# Substitutions in a nanobody modelled against a CP12 domain-containing protein

The target was a CP12 domain-containing protein from Cyanobacteriota.

Target sequence: MGWFSKPKIENELGQYLPDSDAQPCTESEEIGARNRSQAQKKCEKTAEEYGGTDAQVSPTDRAGRWDCKFKVWR

Starting nanobody, numbered sequentially along the chain: QVQLVESGGGLVQAGGSLRLSCAASGYTSGISLMGWYRQAPGKERELVAGIYLKVGKTYYADSVKGRFTISRDNAKNTVYLQMNSLKPEDTAVYYCAADANGDDFRRYWGQGTQVTVSS

The predicted pose of the binder on its target:
Amino acid sequence: MGWFSKPKIENELGQYLPDSDAQPCTESEEIGARNRSQAQKKCEKTAEEYGGTDAQVSPTDRAGRWDCKFKVWR
Amino acid sequence: QVQLVESGGGLVQAGGSLRLSCAASGYTSGISLMGWYRQAPGKERELVAGIYLKVGKTYYADSVKGRFTISRDNAKNTVYLQMNSLKPEDTAVYYCAADANGDDFRRYWGQGTQVTVSS
């Protein structure tokens, strides 16, 4: 991932100001799933709940447990 | 459009507590993250605390960990910041912020509430 989409600059009449305060961050959760395909689908849903993107899973040392990582702005 | 209204600021002695509230109204269904920022005179605005509304996960600036707690009431579209063990360096205008995710990512700001901690 070389970049994130940034929000458009907008005025302060209830609209978002420029992204100087919004920084790209990686969030992560450990999730349970039977296999990689199911883990990926669950990770994508998890990312949506954070308003995030670019969900990716990797296995942990424990069978059926996955590291779910995704990008957010905060 | 989202409107944010902060309340609960004021003057308090060091070691005291305040509870800030931020009520969101308008098109709130797209809000994924709410939080608090603060700005002291002559300083840049800094993150204090945030909460992801759907999952409930929180995050804090190191300077307030263990003293401040952010919480939510999704039924009222409101977040709270409980500030304990206040120090003079916590003196600032506190701003509520809300991030909405639609076709455009947007962050909305409240007008701010003054917190003054006297020694």

All structures were computed, and every statement about binding is a prediction from those models rather than a measurement.

## 1. Binder positions 52 and 104

Computed for Y to A at position 52 with D to L at position 104: weaker binding than the starting design, which remained the incumbent. In CDR2, Y52 had rested against target Y50 and hydrogen-bonded to target R74, whereas D104 in CDR3 had no stable partner. The candidate could not be placed reliably. Losing the tyrosine ring and hydroxyl was a plausible cause, though the substitutions were not separated.

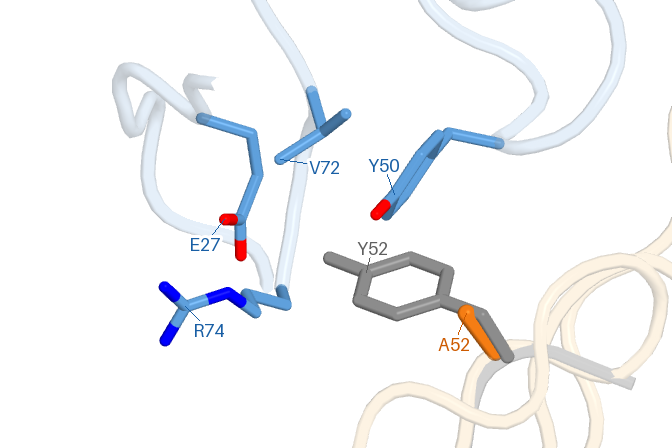
Y to A at position 52, overlaid on the earlier pose near target Y50 and R74, with the old side chain gray, the new one orange and target residues blue. These views use one predicted model apiece and draw its polar contacts as dashes; only those that persist from model to model count as bonds in the text.

## 2. Binder positions 52 and 101

After Y to E at position 52 and N to G at position 101, the binder was predicted to lose affinity relative to the incumbent. No dependable pose emerged. Glutamate might have paired with target R74, but offered no ring to target Y50, while glycine removed the CDR3 side chain that had touched target G51.

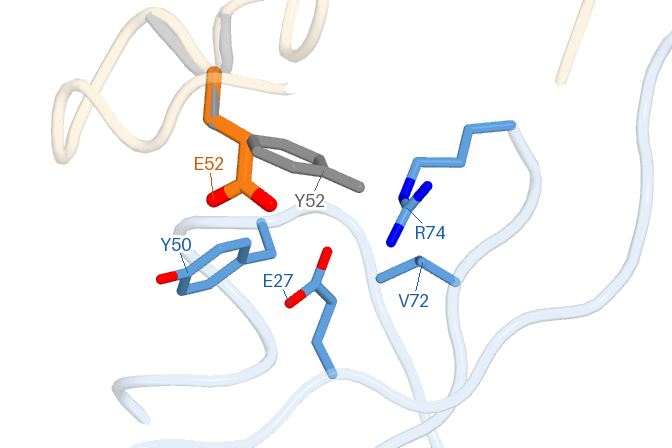
Y to E at position 52, overlaid near target E27, Y50 and R74.

## 3. Binder positions 57 and 107

With K to F at position 57 and R to Q at position 107 applied, predicted binding was reduced. In CDR2, K57 had formed a salt bridge with target E27, hydrogen-bonded to the backbone of target S28 and leaned on target Y50. In CDR3, R107 had contacted target A22. Both positive charges were removed, and either loss could explain the uncertain placement that followed.

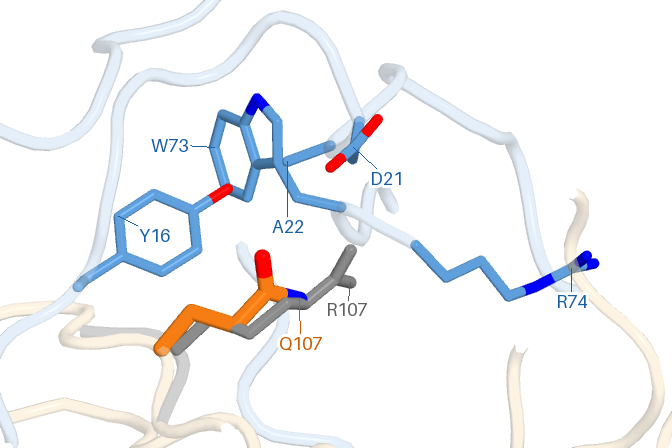
R to Q at position 107, overlaid near target D21, A22 and R74.

## 4. Binder positions 59 and 107

Computed for Y to E at position 59 with R to F at position 107: weaker binding. Y59 in CDR2 had lain against target R74, an arrangement that suits an aromatic ring and an arginine. Without that ring and the binder's R107, the model found no convincing complex.

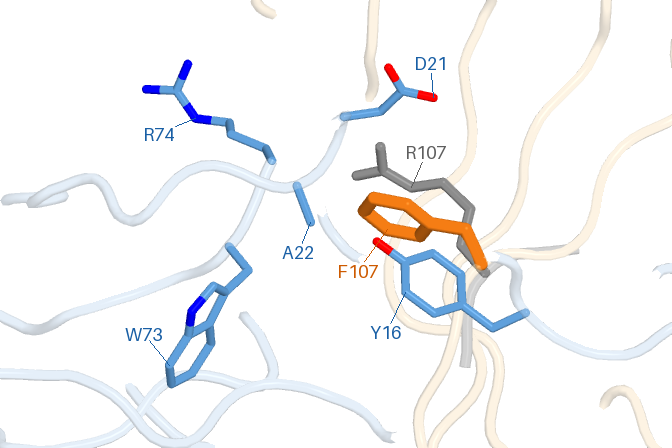
R to F at position 107, overlaid near target D21, A22 and W73.

## 5. Binder positions 101 and 106

After N to S at position 101 and R to K at position 106, expected affinity was about level with the incumbent, which was retained. The pose moved, but serine preserved the contact with target G51. R106 in CDR3 had lain against target Y16, whereas lysine only grazed target K8, suggesting that the arginine's contact was dispensable.

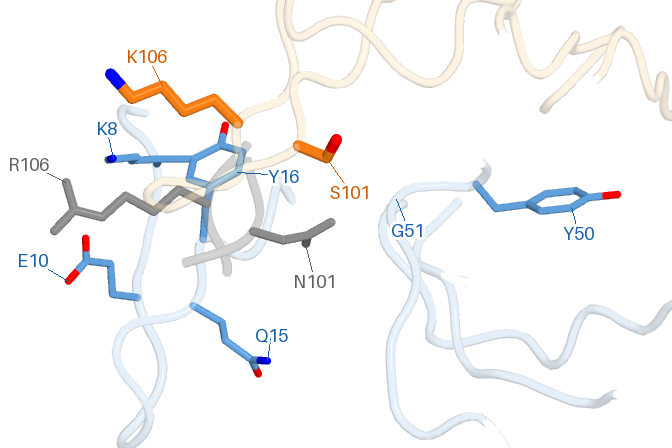
N to S at position 101 and R to K at position 106, with target K8, Y16 and G51.

## 6. Binder positions 104 and 108

With D to T at position 104 and Y to S at position 108 applied, predicted binding was enhanced, and the candidate became the incumbent. In a shifted pose, T104 nestled against target K8 and Y16, where aspartate had found no lasting partner. Threonine's methyl group may suit these surfaces better than a carboxylate. CDR3 position 108 made no steady contact before or after, but an indirect contribution could not be excluded.

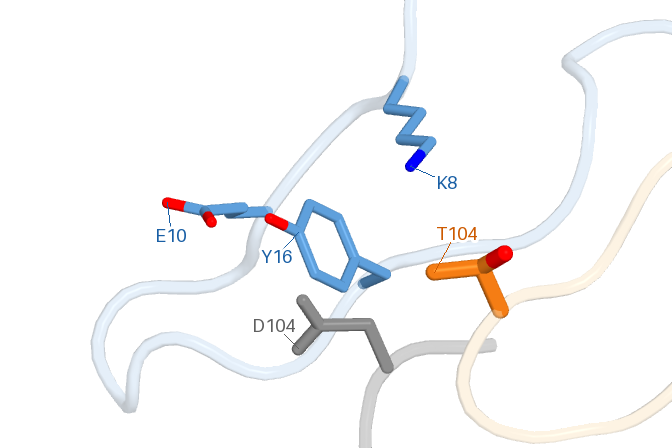
D to T at position 104, with target K8, E10 and Y16.

## 7. Binder positions 32 and 52

Computed for S to P at position 32 with Y to V at position 52: much weaker binding. In the new incumbent, Y52 hydrogen-bonded to target E27 and R74 and lay against target E27 and Y50, while S32 in CDR1 merely brushed target Y50 and G51. The candidate had no reliable pose. Valine could not supply those hydrogen bonds, and proline may also have distorted CDR1.

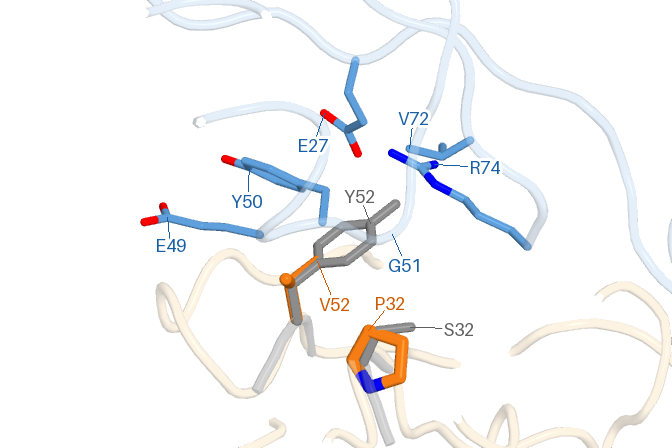
S to P at position 32 and Y to V at position 52, overlaid near target E27, Y50, G51 and R74.

## 8. Binder positions 55 and 105

After V to T at position 55 and F to T at position 105, the binder showed a large predicted loss of affinity. V55 in CDR2 had sat against target E49 and Y50, and F105 in CDR3 against target A22 and W73. Making both sites more polar probably weakened this packing, and the model no longer settled on a pose.

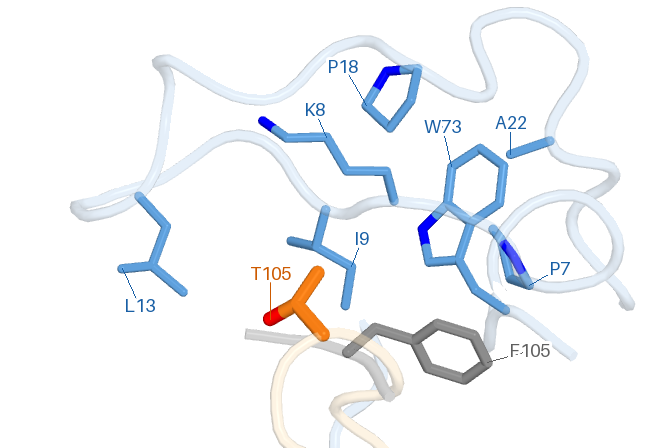
F to T at position 105, with target P18, A22 and W73.

## 9. Binder position 52

With Y to L at position 52 applied alone, predicted binding was sharply reduced, and no trustworthy pose remained. Hydrophobic bulk therefore seemed insufficient here. As with alanine, glutamate and valine, leucine lacked the combination of a ring against target Y50 and a hydroxyl reaching target E27 and R74.

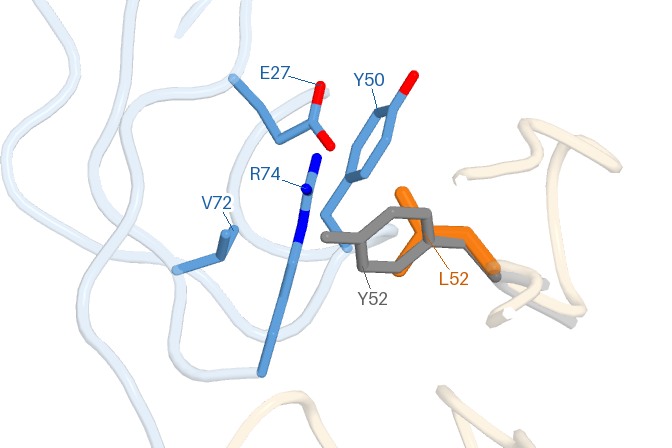
Y to L at position 52, overlaid near target E27, Y50, V72 and R74.

## 10. Binder positions 104 and 107

Computed for T to S at position 104 with R to A at position 107: far weaker binding. Serine lacked the methyl group of T104, which had lain against target K8 and Y16. Alanine could not replace the hydrogen bond from R107 to the backbone of target R74, and had less reach toward target A22. Either change may have caused the poorly defined pose.

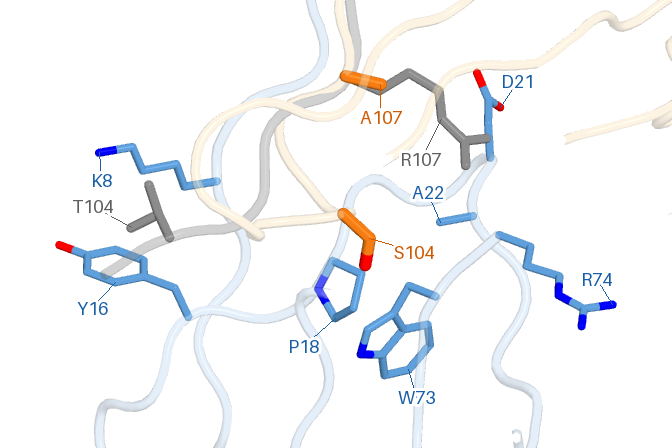
T to S at position 104 and R to A at position 107, overlaid near target K8, Y16, A22 and R74.

## 11. Binder position 107

After Y replaced R at position 107, predicted affinity fell far below that of the incumbent, and the binder could not be positioned with confidence. This lone substitution showed that a large side chain was not enough. Arginine's charge and hydrogen-bond donors probably mattered beside the backbone of R74, the target's last residue, and the nearby acidic target residues D19 and D21.

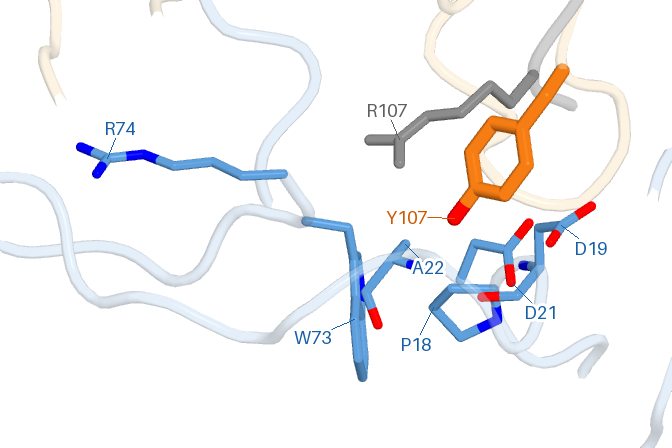
R to Y at position 107, overlaid near target D19, D21 and R74.

## 12. Binder position 101

With N to R at position 101 applied, predicted binding was roughly maintained, and the incumbent stood. Like asparagine, arginine touched target G51 and hydrogen-bonded to its backbone. Elsewhere, binder L33 met target R74 and framework R45 formed a salt bridge with target D21, without evident benefit. Position 101 appeared to tolerate polar side chains of quite different sizes.

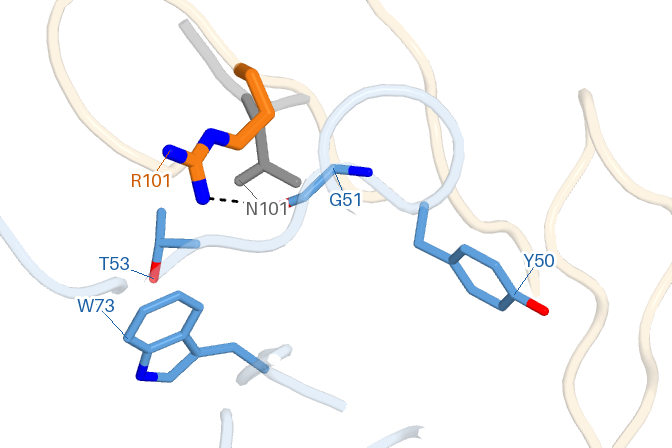
N to R at position 101, with target Y50, G51 and T53.

## 13. Binder positions 32 and 107

Computed for S to A at position 32 with R to Q at position 107: much weaker binding, without a credible pose. Since S32 had only skimmed target Y50 and G51, the likelier cause was the loss of R107 from target A22 and R74. Glutamine can donate hydrogen bonds, but is shorter and uncharged.

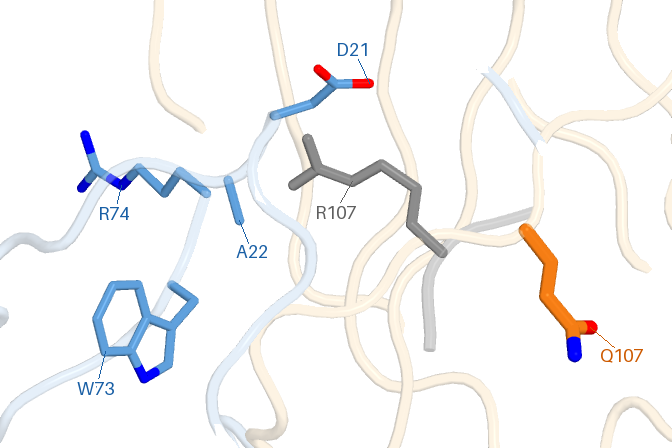
R to Q at position 107, overlaid near target D21, A22 and R74.

## 14. Binder positions 57 and 105

After K to R at position 57 and F to D at position 105, a large loss of affinity was predicted, and placement became unreliable. Arginine kept the charge that K57 had offered target E27, although in a bulkier form. Aspartate put a charge where F105 had covered target A22 and W73, making it the more suspect substitution, though neither was tested alone.

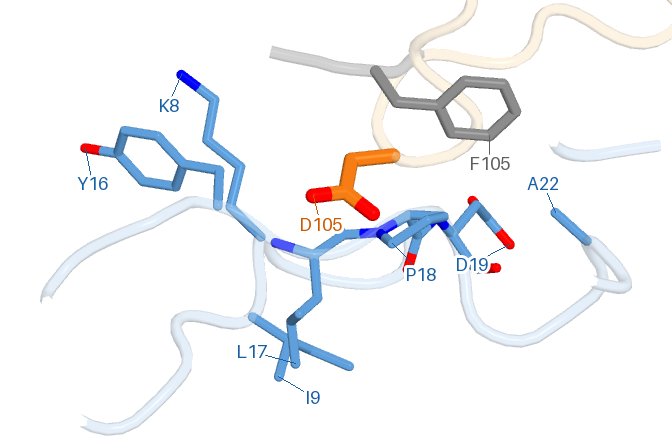
F to D at position 105, overlaid near target P18, D19 and A22.

## 15. Binder position 99

With D to N at position 99 applied, predicted binding was enhanced, and this candidate became the incumbent. The CDR3 aspartate had scarcely reached target W73, whereas asparagine hydrogen-bonded to its backbone. An amide can donate a hydrogen bond where a carboxylate cannot, and removing a negative charge may also have helped. The gain came despite a shift that separated binder N101 from target G51 and binder F105 from target A22.

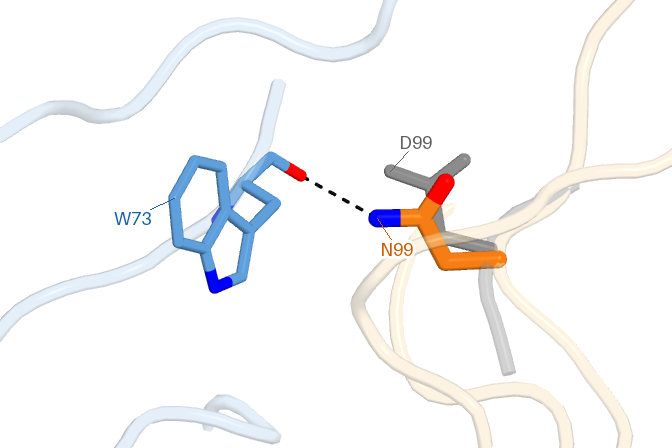
D to N at position 99 beside target W73, with the old binder overlaid on the new pose.

## 16. Binder position 103

Computed for D to S at position 103: essentially unaltered binding, so the incumbent was kept. The pose shifted, but neither residue at this CDR3 position engaged the target consistently.

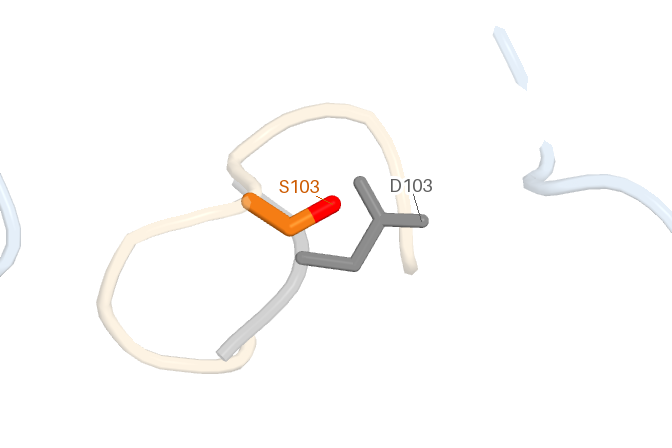
D to S at position 103, overlaid on the new pose, with no target residue close enough to be drawn.

## 17. Binder positions 59 and 99

After Y to K at position 59 and N to D at position 99, expected affinity dropped steeply, and no pose was well supported. The reversion removed the amide that had bonded to the backbone of target W73. Aspartate had been compatible with a defined pose earlier, however, so lysine probably contributed by replacing the ring against target R74 with a like charge.

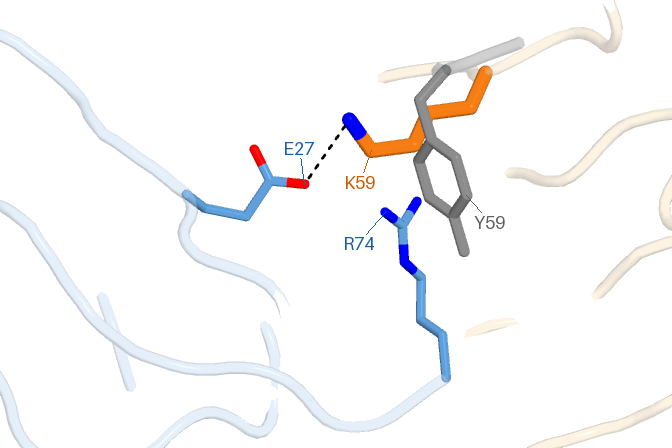
Y to K at position 59, with target E27 and R74.

## 18. Binder positions 105 and 108

With F to W at position 105 and S to R at position 108 applied, predicted binding was about the same, and neither was carried forward. F105 had touched target W73, whereas tryptophan lay against target K6 and I9. Arginine reached target N11, where serine had no partner. Binder N101 regained target G51, and binder G102 formed a backbone-to-backbone hydrogen bond with it. The new contacts may simply have offset the lost one.

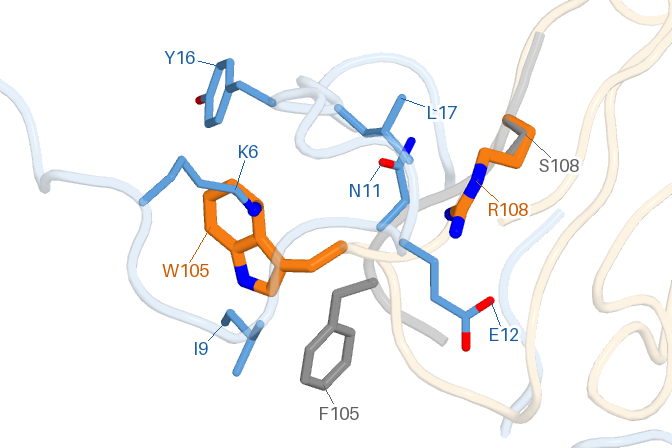
F to W at position 105 and S to R at position 108, overlaid on the new pose near target K6, I9 and N11.

## 19. Binder positions 33 and 103

Computed for L to H at position 33 with D to S at position 103: tighter binding, making this candidate the incumbent. L33 in CDR1 had rested on target R74. In the shifted pose, histidine hydrogen-bonded to the backbone of target W73, while binder N99 lost its bond there. Position 103 remained unengaged. Because its substitution alone had been neutral, histidine was the probable source of the gain, although exchanging hydrogen bonds did not fully explain it.

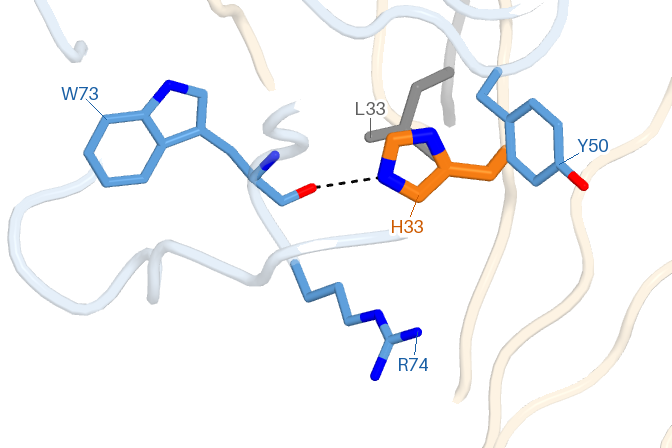
L to H at position 33, with target Y50, W73 and R74.

## The final design and the target's preferences

The best design was this last candidate, carrying H33, N99, S103, T104 and S108. It was predicted to bind far better than the starting design, with moderate confidence in the modelled interface.

Final sequence: QVQLVESGGGLVQAGGSLRLSCAASGYTSGISHMGWYRQAPGKERELVAGIYLKVGKTYYADSVKGRFTISRDNAKNTVYLQMNSLKPEDTAVYYCAANANGSTFRRSWGQGTQVTVSS

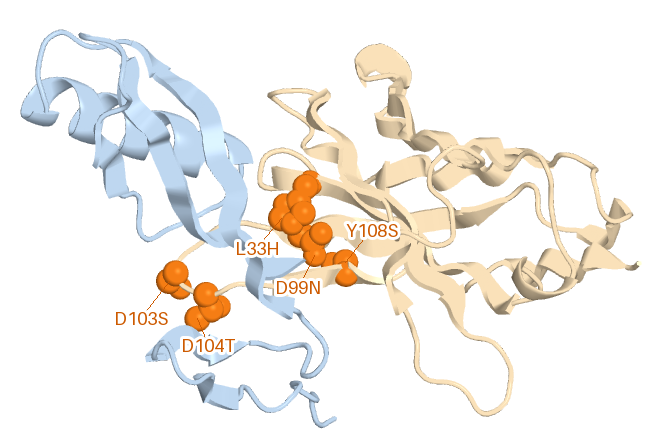
The final complex, with the target pale blue, the binder pale orange and side chains differing from the start shown as orange spheres.

The predictions most clearly favored keeping binder Y52 and R107, since replacing either alone was very costly. In the final model, Y52 hydrogen-bonded to target E27 and R74 and lay against target E27, Y50 and V72. R107 formed a salt bridge with target D19 and a hydrogen bond to the backbone of target R74.

The supporting contacts were less directly tested. Binder R45 and K57 supplied positive charges to target D21 and E27, and framework W109 hydrogen-bonded to target D19. Binder Y37 and Y59 offered rings to target R74, as F105 did to target W73, while binder K54 and V55 lay against target E49 and Y50, respectively.

The predictions also favored histidine at binder position 33 near the backbone of target W73, asparagine over aspartate at 99, and threonine at 104 against target Y16. Binder positions 101, 103, 106 and 108 appeared tolerant. The changes to avoid were replacing Y52 or R107 and, on the weaker evidence of paired substitutions, putting a charge at binder position 59 or a small polar or acidic side chain at 105.